Reshaping a nanobody against an HxlR-type helix-turn-helix protein

A methionine lay on one of the target's helices, offering a flexible, greasy side chain to the loops of a nanobody. The target was an HTH hxlR-type domain-containing protein from Bacteroidota, and the site also held acidic side chains and a stretch of accessible backbone. Every structure and every shift in binding described here was computed, not measured.

The target sequence was: MENQDLKSEKKFKEYFNLANSSRNFSCPVRDVVAHVSDKWSLLVVYALAGDGTLRFNELKSKIGDVSQRMLTVTVRKLEQDGLVKRTIYPEVPPRVEYQLTSLGMELLNKLVPLIDWAQENSNLIISSRKKAAK

The starting nanobody was: QVQLVESGGGLVQPGRSLRLSCAASGYTIRYFAMAWYRQAPGKQRELVASITNYGSTDYADSVKGRFTISRDNGKNTVYLQMNSLKPEDTAVYYCNVRNTDYWGQGTQVTVSS

Modelled complex:
């Protein structure tokens, strides 16, 4: 664990803490990454990209194992960040639809290399995990 | 930069066929739903066909059975096969990353005798 490891750790901390001040803001980069890097946010973005427009229950069904509460929190967060658009049609009962914004599409486009890597390496990673569980 | 470039439009007689292409660059279409829209003179732009990232398709009633949307992820291209063309199909056809502000410039299709 030589100087090179310490240098890399310091650089990593510095990168993610550039704007970590007491001015009530986290580093803008860290804040954005944290908001979009959780499991549910990524799955929502992926599902909306692939289908275009989904209602809440369709989105929940596509994701599978998400609770209604967690999905509600997640889509609200993504809407607040400008990554997802919610549209309410004044029917009885109201019809609510979700879709990606252009910014949400750009986010998924930046994630494509990671998704491709995960697909390519999934067997190796799952095998390694099974070994460690023994 | 994301770009969508349509091609394949033209002037054709009723009953003939055309195949439109939409070449995407700046992103891969593999994970995204794609759509074709059209806009006739004096009318609002309307959805013609859409296709999900896994190949499920949907069509406007006016084109069902005549038009087929398809995708070739390897060529990063979306197609619209238009058979049995009618004068009411005359419009500018636009490719779109489904439900986003990414649009092509459009390709003119004119169906007349």
């Amino acid at each position: 664990m030589e100087n090179q490891d310490l240098k890399s750790e310091k650089k990593f901390k510095e990168y993610f803490n550039l704007a970590n001040s007491s001015r009530n803001f986290s580093c803008p980069v860290r804040d954005v990454v944290a908001h979009v890097s959780d499991k549910w946010s990524l799955l929502v973005v992926y599902a909306l990209a692939g289908d275009g427009t989904l209602r809440f229950n369709e989105l929940k069904s596509k994701i599978g194992d998400v609770s209604q509460r967690m999905l509600t929190v997640t889509v609200r967060k993504l809407e607040q960040d400008g990554l997802v658009k919610r549209t309410i049609y004044p029917e009885v009962p109201p019809r609510v639809e979700y879709q990606l914004t252009s910014l949400g599409m750009e986010l998924l486009n930046k994630l494509v290399p990671l998704i491709d890597w995960a697909q390519e390496n999934s067997n190796l990673i799952i095998s390694s995990r099974k070994k460690a569980a023994k | 930069q994301v770009q969508l470039v349509e091609s394949g439009g033209g002037l054709v007689q009723p009953g003939r066929s055309l195949r439109l292409s939409c070449a995407a660059s700046g992103y891969t279409i593999r994970y995204f739903a794609m759509a074709w829209y059209r806009q006739a003179p004096g009318k609002q732009r309307e959805l013609v066909a859409s296709i999900t990232n896994y190949g499920s398709t949907d069509y406007a009633d006016s084109v069902k059975g005549r038009f087929t949307i398809s995708r070739d992820n390897g060529k990063n291209t979306v197609y619209l096969q238009m058979n049995s063309l009618k004068p009411e199909d005359t419009a500018v056809y636009y490719c779109n990353v489904r439900n986003t502000d990414y649009w092509g410039q459009g390709t003119q299709v004119t169906v007349s005798s």

Residues are numbered sequentially along each chain, not by an antibody scheme, and every swap was in the binder. At the start, the binder's CDR1 lay along the helix bearing that methionine, target M105. CDR2 met target G50 and D51, while CDR3 reached target G52, T53 and the stretch from Q99 to E106.

The first variant combined F32I in CDR1, N53S in CDR2, and R98S and N99A in CDR3. Our model estimated that together they boosted binding. I32 kept the phenylalanine's contacts with target M105 and L108 but gave up A49 and N109, and S53 preserved a backbone hydrogen bond to target G50. The smaller CDR3 residues only grazed the surface, losing packing on target G52 and Q99 and hydrogen bonds to G52, T53 and Q99. These losses did not explain the gain, and no single swap could take the credit. All four were carried forward.

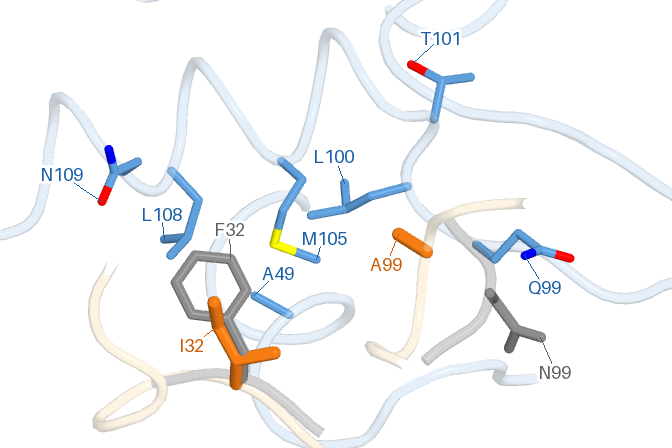
N99A and F32I near target Q99, L100, M105 and L108, with old side chains in gray, new ones in orange and target residues in blue. Each close-up shows one of several predicted models, with close polar atoms joined by dashes; some don't hold up in repeat predictions, and the text doesn't count them.

The R30Y variant was predicted to bind less avidly than the best design so far. In CDR1, R30 had formed a salt bridge with target D116, whereas the uncharged tyrosine found no lasting contact. Losing the charge pair was the probable cause, and the arginine stayed.

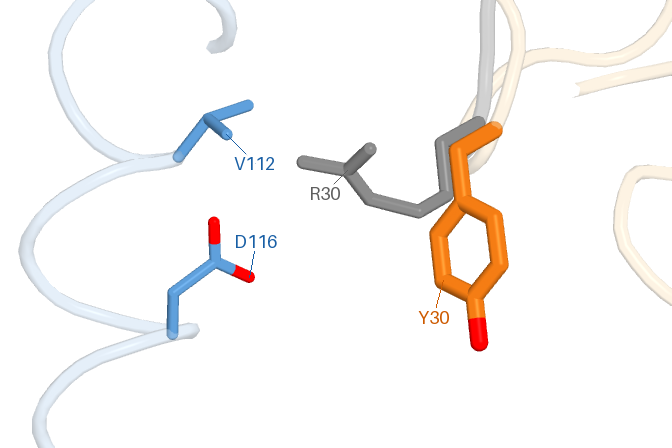
R30Y beside target V112 and D116.

In this model, G26Q in CDR1 with Y54R in CDR2 appeared to leave the nanobody better at binding. Position 26 brushed target N109 before and after, while R54 lost the tyrosine's packing on target D51 and gained no stable partner. A positive charge near that aspartate may have helped from a distance, but the contacts gave no clear explanation. Both swaps were kept.

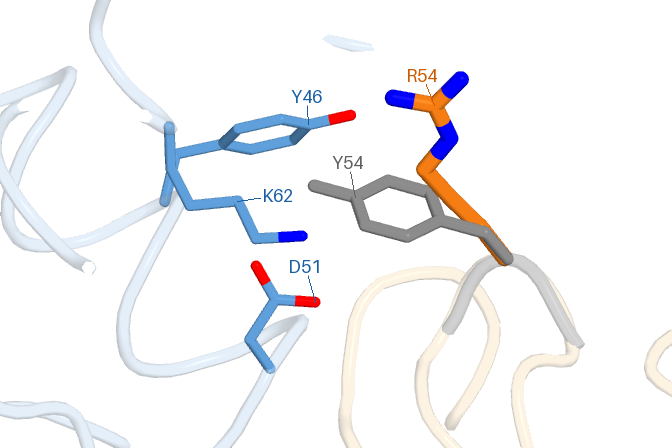
Y54R with target Y46, D51 and K62.

R30H was expected to lower affinity. Histidine, shorter than arginine and mostly neutral, lost the salt bridge to target D116 and made nothing durable in its place. Binder Y27 and Y31 also stopped packing against target E106 and Q119, respectively. The swap was dropped.

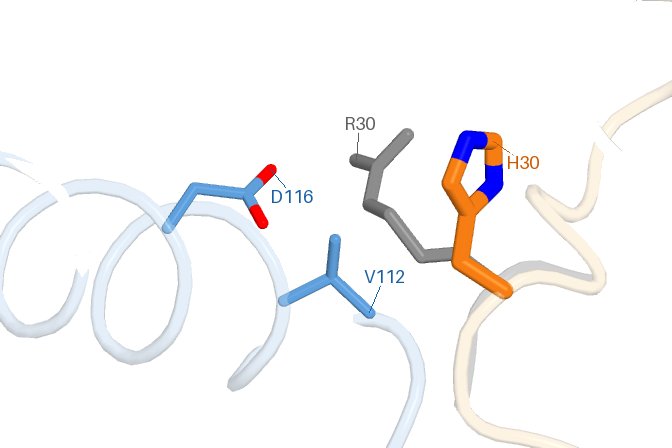
R30H beside target V112 and D116.

R30H was then paired with S98G, and our model estimated that the pair diminished binding. The bridge to target D116 vanished again, while glycine, like serine before it, only skimmed target G52. Since R30H had already cost something alone, the glycine's own effect was unclear. Neither was kept.

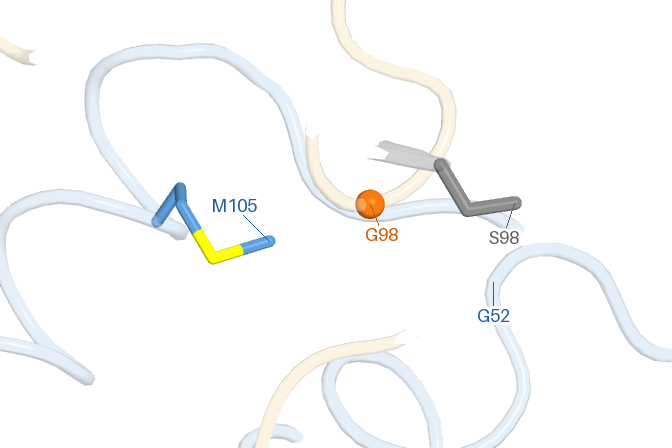
S98G near target G52 and M105.

The T100S variant was predicted to bind about as well as the best design so far. This CDR3 threonine had only grazed target S102, and serine held no regular contact, so there was apparently little to lose with the methyl group. The design stayed as it was.

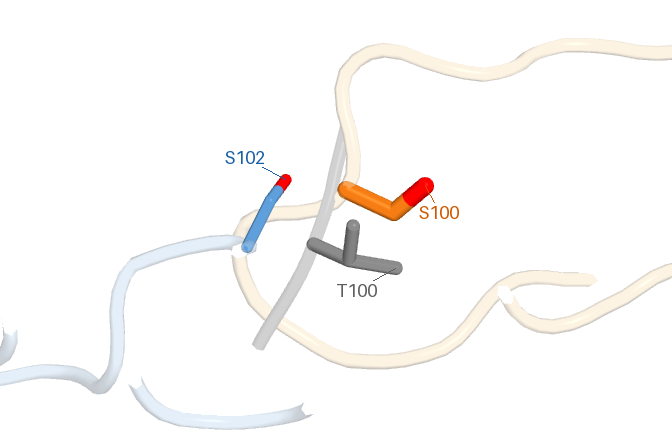
T100S near target S102.

In this model, A33S with A99Y appeared to leave the nanobody worse at binding. S33, in CDR1, kept the backbone bond to target A49 and the packing on D51, and added a hydrogen bond to the backbone of G52. Y99 traded alanine's contact with target L100 for S102 and M105. Leaving L100 or burying a hydroxyl may have been costly, but the effects could not be separated, and both swaps were discarded.

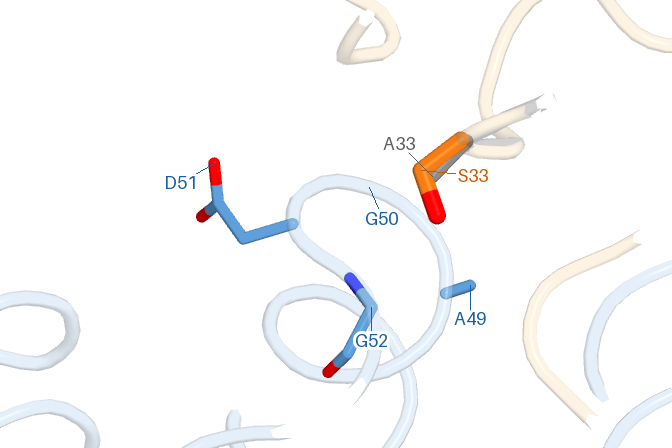
A33S against target A49, G50, D51 and G52.

Together, Y27L, Y31F, S98D and D101E were expected to reduce affinity. Without its hydroxyl, residue 31 still lay against target Y46, V112 and I115 but lost its hydrogen bonds to D116 and Q119. L27 gave up target M105 and E106, and E101 lost a hydrogen bond to target S102. New hydrogen bonds, including those from D98 to target T53 and Q99, apparently did not compensate. The set was left behind.

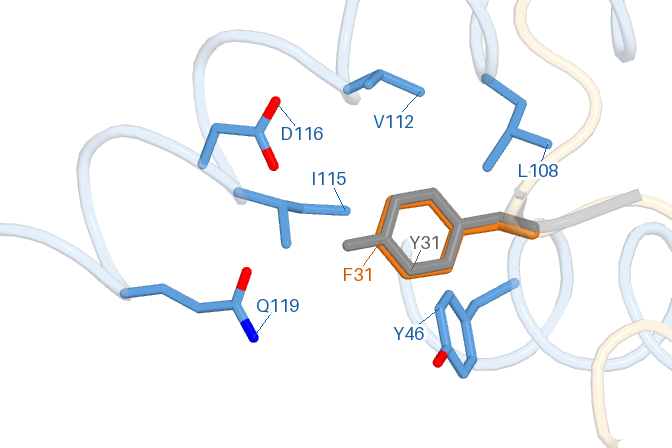
Y31F among target Y46, V112, I115, D116 and Q119.

Our model estimated that I32F, a return to the starting residue, did not appreciably change binding. The ring regained target A49 and N109 while keeping M105 and L108, but binder Y27 and Y31 lost packing on target E106 and Q119. Either hydrophobic residue seemed to serve, which suggested that F32I alone had not driven the earlier gain. Isoleucine remained.

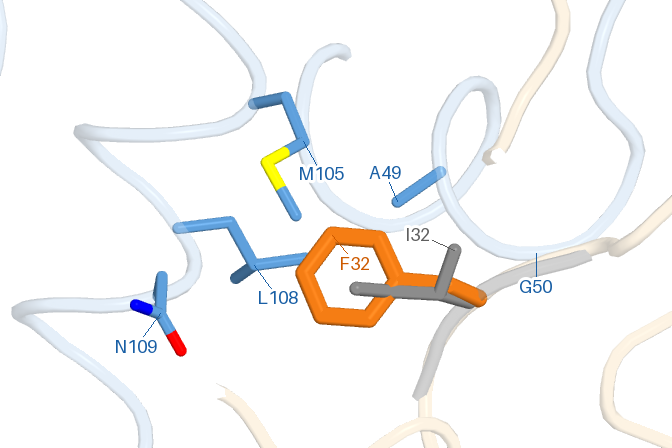
I32F with target A49, M105, L108 and N109.

The S98E variant was predicted to bind less avidly than the best design so far. Serine had lightly touched target G52 and Q99, and glutamate made only glancing contact with target D51, G52 and T53. Bringing an unpaired negative charge toward that aspartate was a plausible cost. Serine was retained.

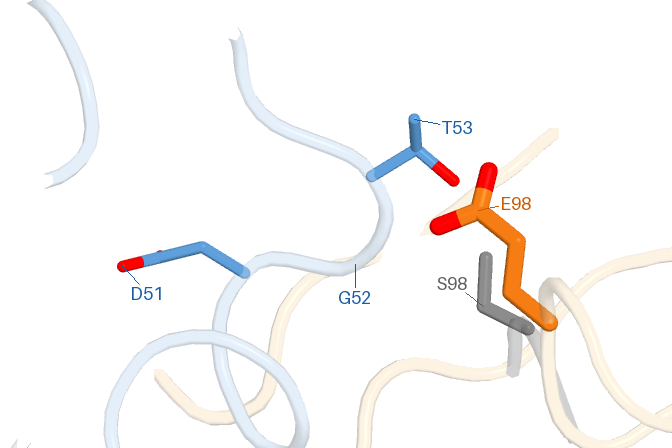
S98E near target D51, G52 and T53.

In this model, Y27H, Y31L, I32G and A33L appeared to leave the nanobody far worse at binding. No reliable pose emerged, so new contacts could not be read. The old residues had covered the target helix from M105 to Q119 and bonded to the backbone of A49 and G50. Replacing them together probably dismantled the core of the interface, and the variant was set aside.

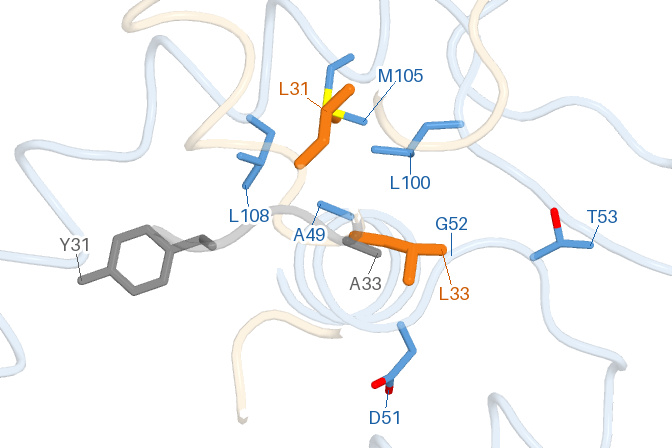
Y31L and A33L, laid onto the earlier design's pose, near target A49, D51, M105 and L108.

The combination of Y27N, A33V, A99P and D101S was expected to lower affinity sharply. N27 lost the tyrosine's packing on target M105, E106 and N109, S101 lost the hydrogen bond to target S102, and P99 merely brushed target L100, where alanine had packed. V33 kept its backbone bond to target A49. The losses may have added up, with none isolated as the cause, and nothing was carried forward.

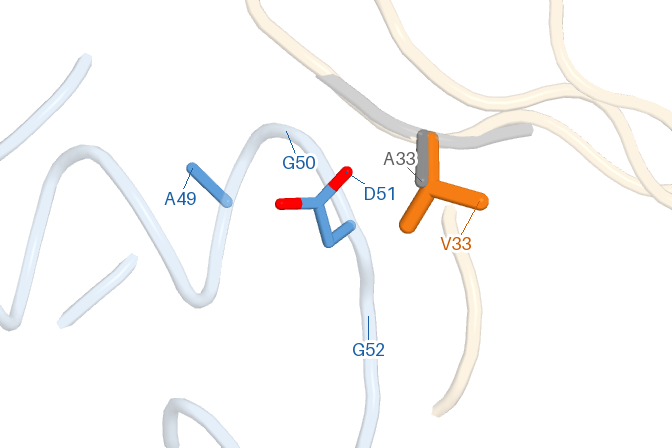
A33V against target A49, G50, D51 and G52.

For Y31E, I32P, A33L and T52E, our model estimated that binding was greatly diminished. The nanobody could not be placed with any confidence. A charge replaced the ring that had rested on target Y46, V112 and I115, and proline may have distorted the loop that bonded to target A49 and G50. These remained inferences, and the swaps were dropped.

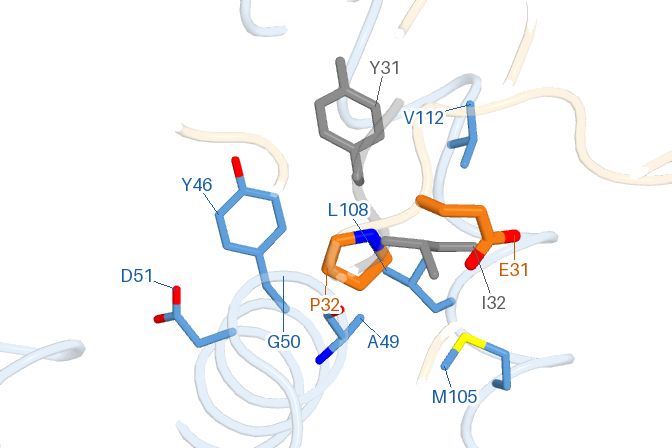
Y31E and I32P, laid onto the earlier design's pose, near target Y46, G50, M105, L108 and V112.

The I32W variant was predicted to bind less tightly than the best design so far. Tryptophan kept target M105 and L108, reached A49 and L100, and hydrogen bonded to N109. Binder Y27 and Y31 lost some packing, but they had done so with phenylalanine at no evident cost. Perhaps the larger ring was crowded, although the contacts did not show it. Isoleucine stayed.

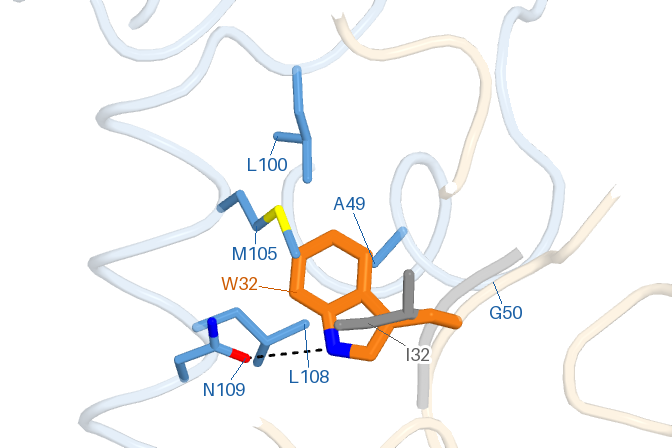
I32W among target A49, L100, M105, L108 and N109.

In this model, T52E with A99P appeared to leave the nanobody much worse at binding. In CDR2, a threonine that had scarcely met target D51 became a glutamate pressed against it, placing like charges together. P99 packed against target Q99 instead of L100, and binder A33 lost its contact with target D51. Repulsion was a reasonable suspect, but so was the rigid proline. Neither was kept.

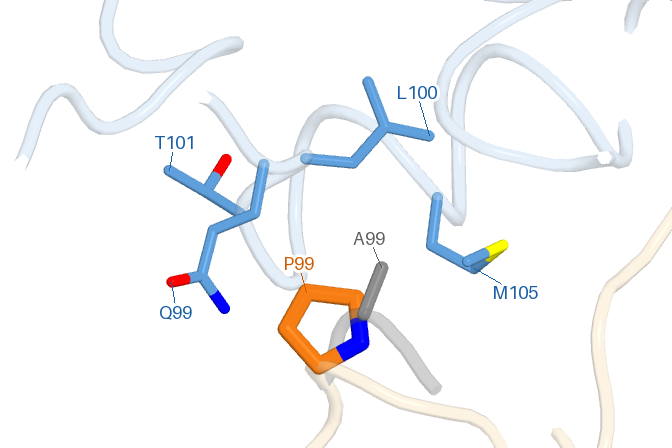
A99P near target Q99, L100, T101 and M105.

T100G was expected to raise affinity. Where threonine had brushed target S102, glycine formed a backbone-to-backbone hydrogen bond with target L100. Binder S98 gained hydrogen bonds to target T53 and Q99, and binder Y102 settled against target M105. Since serine here had made no real difference, glycine's flexibility or its lack of a side chain probably let CDR3 lie closer. This swap was carried forward.

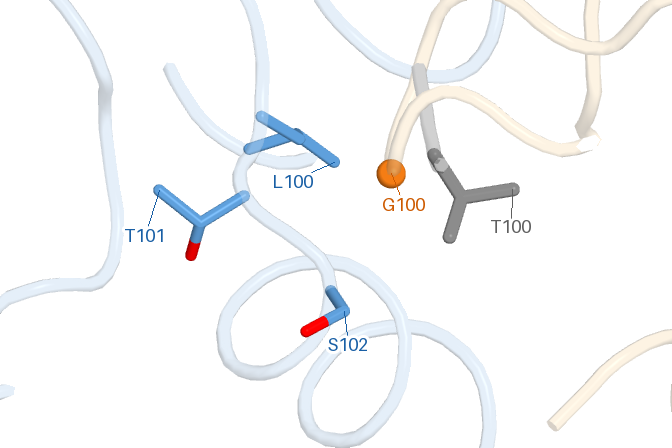
T100G beside target L100, T101 and S102.

Our model estimated that Y27R weakened binding. Arginine formed a salt bridge with target E106 and still touched N109, but lost the tyrosine's packing on M105. The ring against the methionine seemed worth more than the new charge pair, and tyrosine stayed.

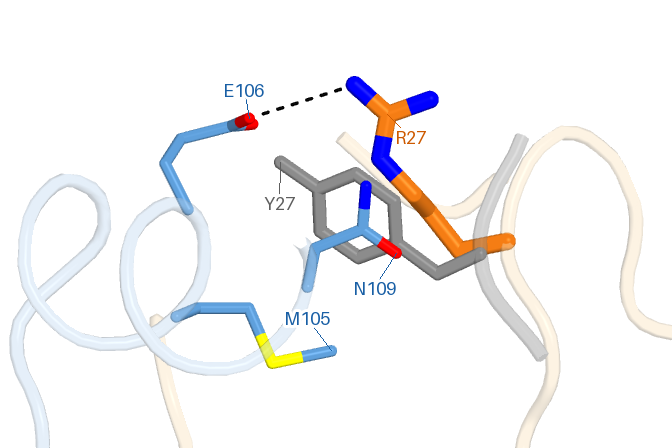
Y27R with target M105, E106 and N109.

The Y102F variant was predicted to bind about as avidly as the best design so far. This CDR3 ring stayed on target M105 but left target S102, and binder Y27 lost contact with target E106. The hydroxyl appeared dispensable, but with no gain the swap was not adopted.

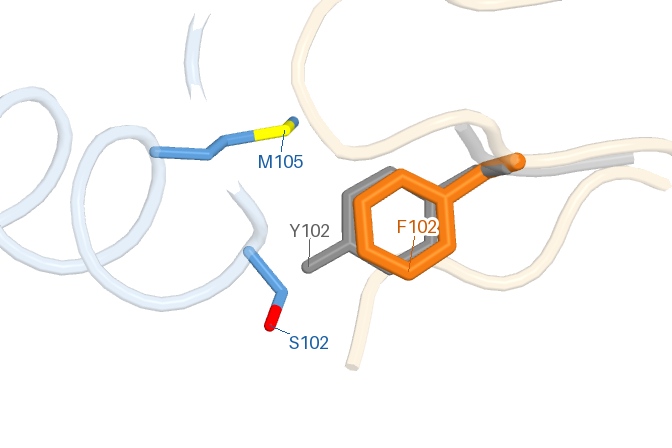
Y102F near target S102 and M105.

The best design overall carried G26Q, F32I, N53S, Y54R, R98S, N99A and T100G. It was predicted to bind far better than the starting nanobody, with a confidently modelled interface.

Its sequence was: QVQLVESGGGLVQPGRSLRLSCAASQYTIRYIAMAWYRQAPGKQRELVASITSRGSTDYADSVKGRFTISRDNGKNTVYLQMNSLKPEDTAVYYCNVSAGDYWGQGTQVTVSS

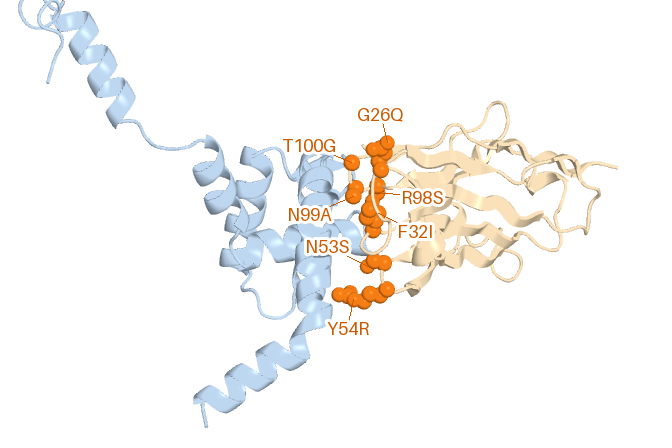
The whole final complex, with the target in pale blue, the binder in pale orange and side chains that differ from the start as orange spheres.

So what did this target want from a binder? The predictions favored an interface carried by CDR1, with tyrosine at 27 against target M105 and arginine at 30 paired with target D116. They favored isoleucine or phenylalanine at 32, over target M105 and L108. Tyrosine at 31 offered a ring to target Y46, V112 and I115 and a hydroxyl to D116 and Q119, while alanine at 33 bonded to the backbone of target A49, though these two were only ever changed alongside other residues.

In CDR3, the predictions favored small residues lying close to the target's backbone, namely serine at 98, alanine at 99 and, most clearly, glycine at 100. Either tyrosine or phenylalanine at 102 served against target M105. They disfavored giving up the arginine at 30, or placing arginine at 27, tryptophan at 32 or glutamate at 98. Glutamate at 52, proline at 99 and wholesale changes to CDR1 also looked worth avoiding, on the evidence of combined swaps. Extra contacts alone were no promise of better predicted binding.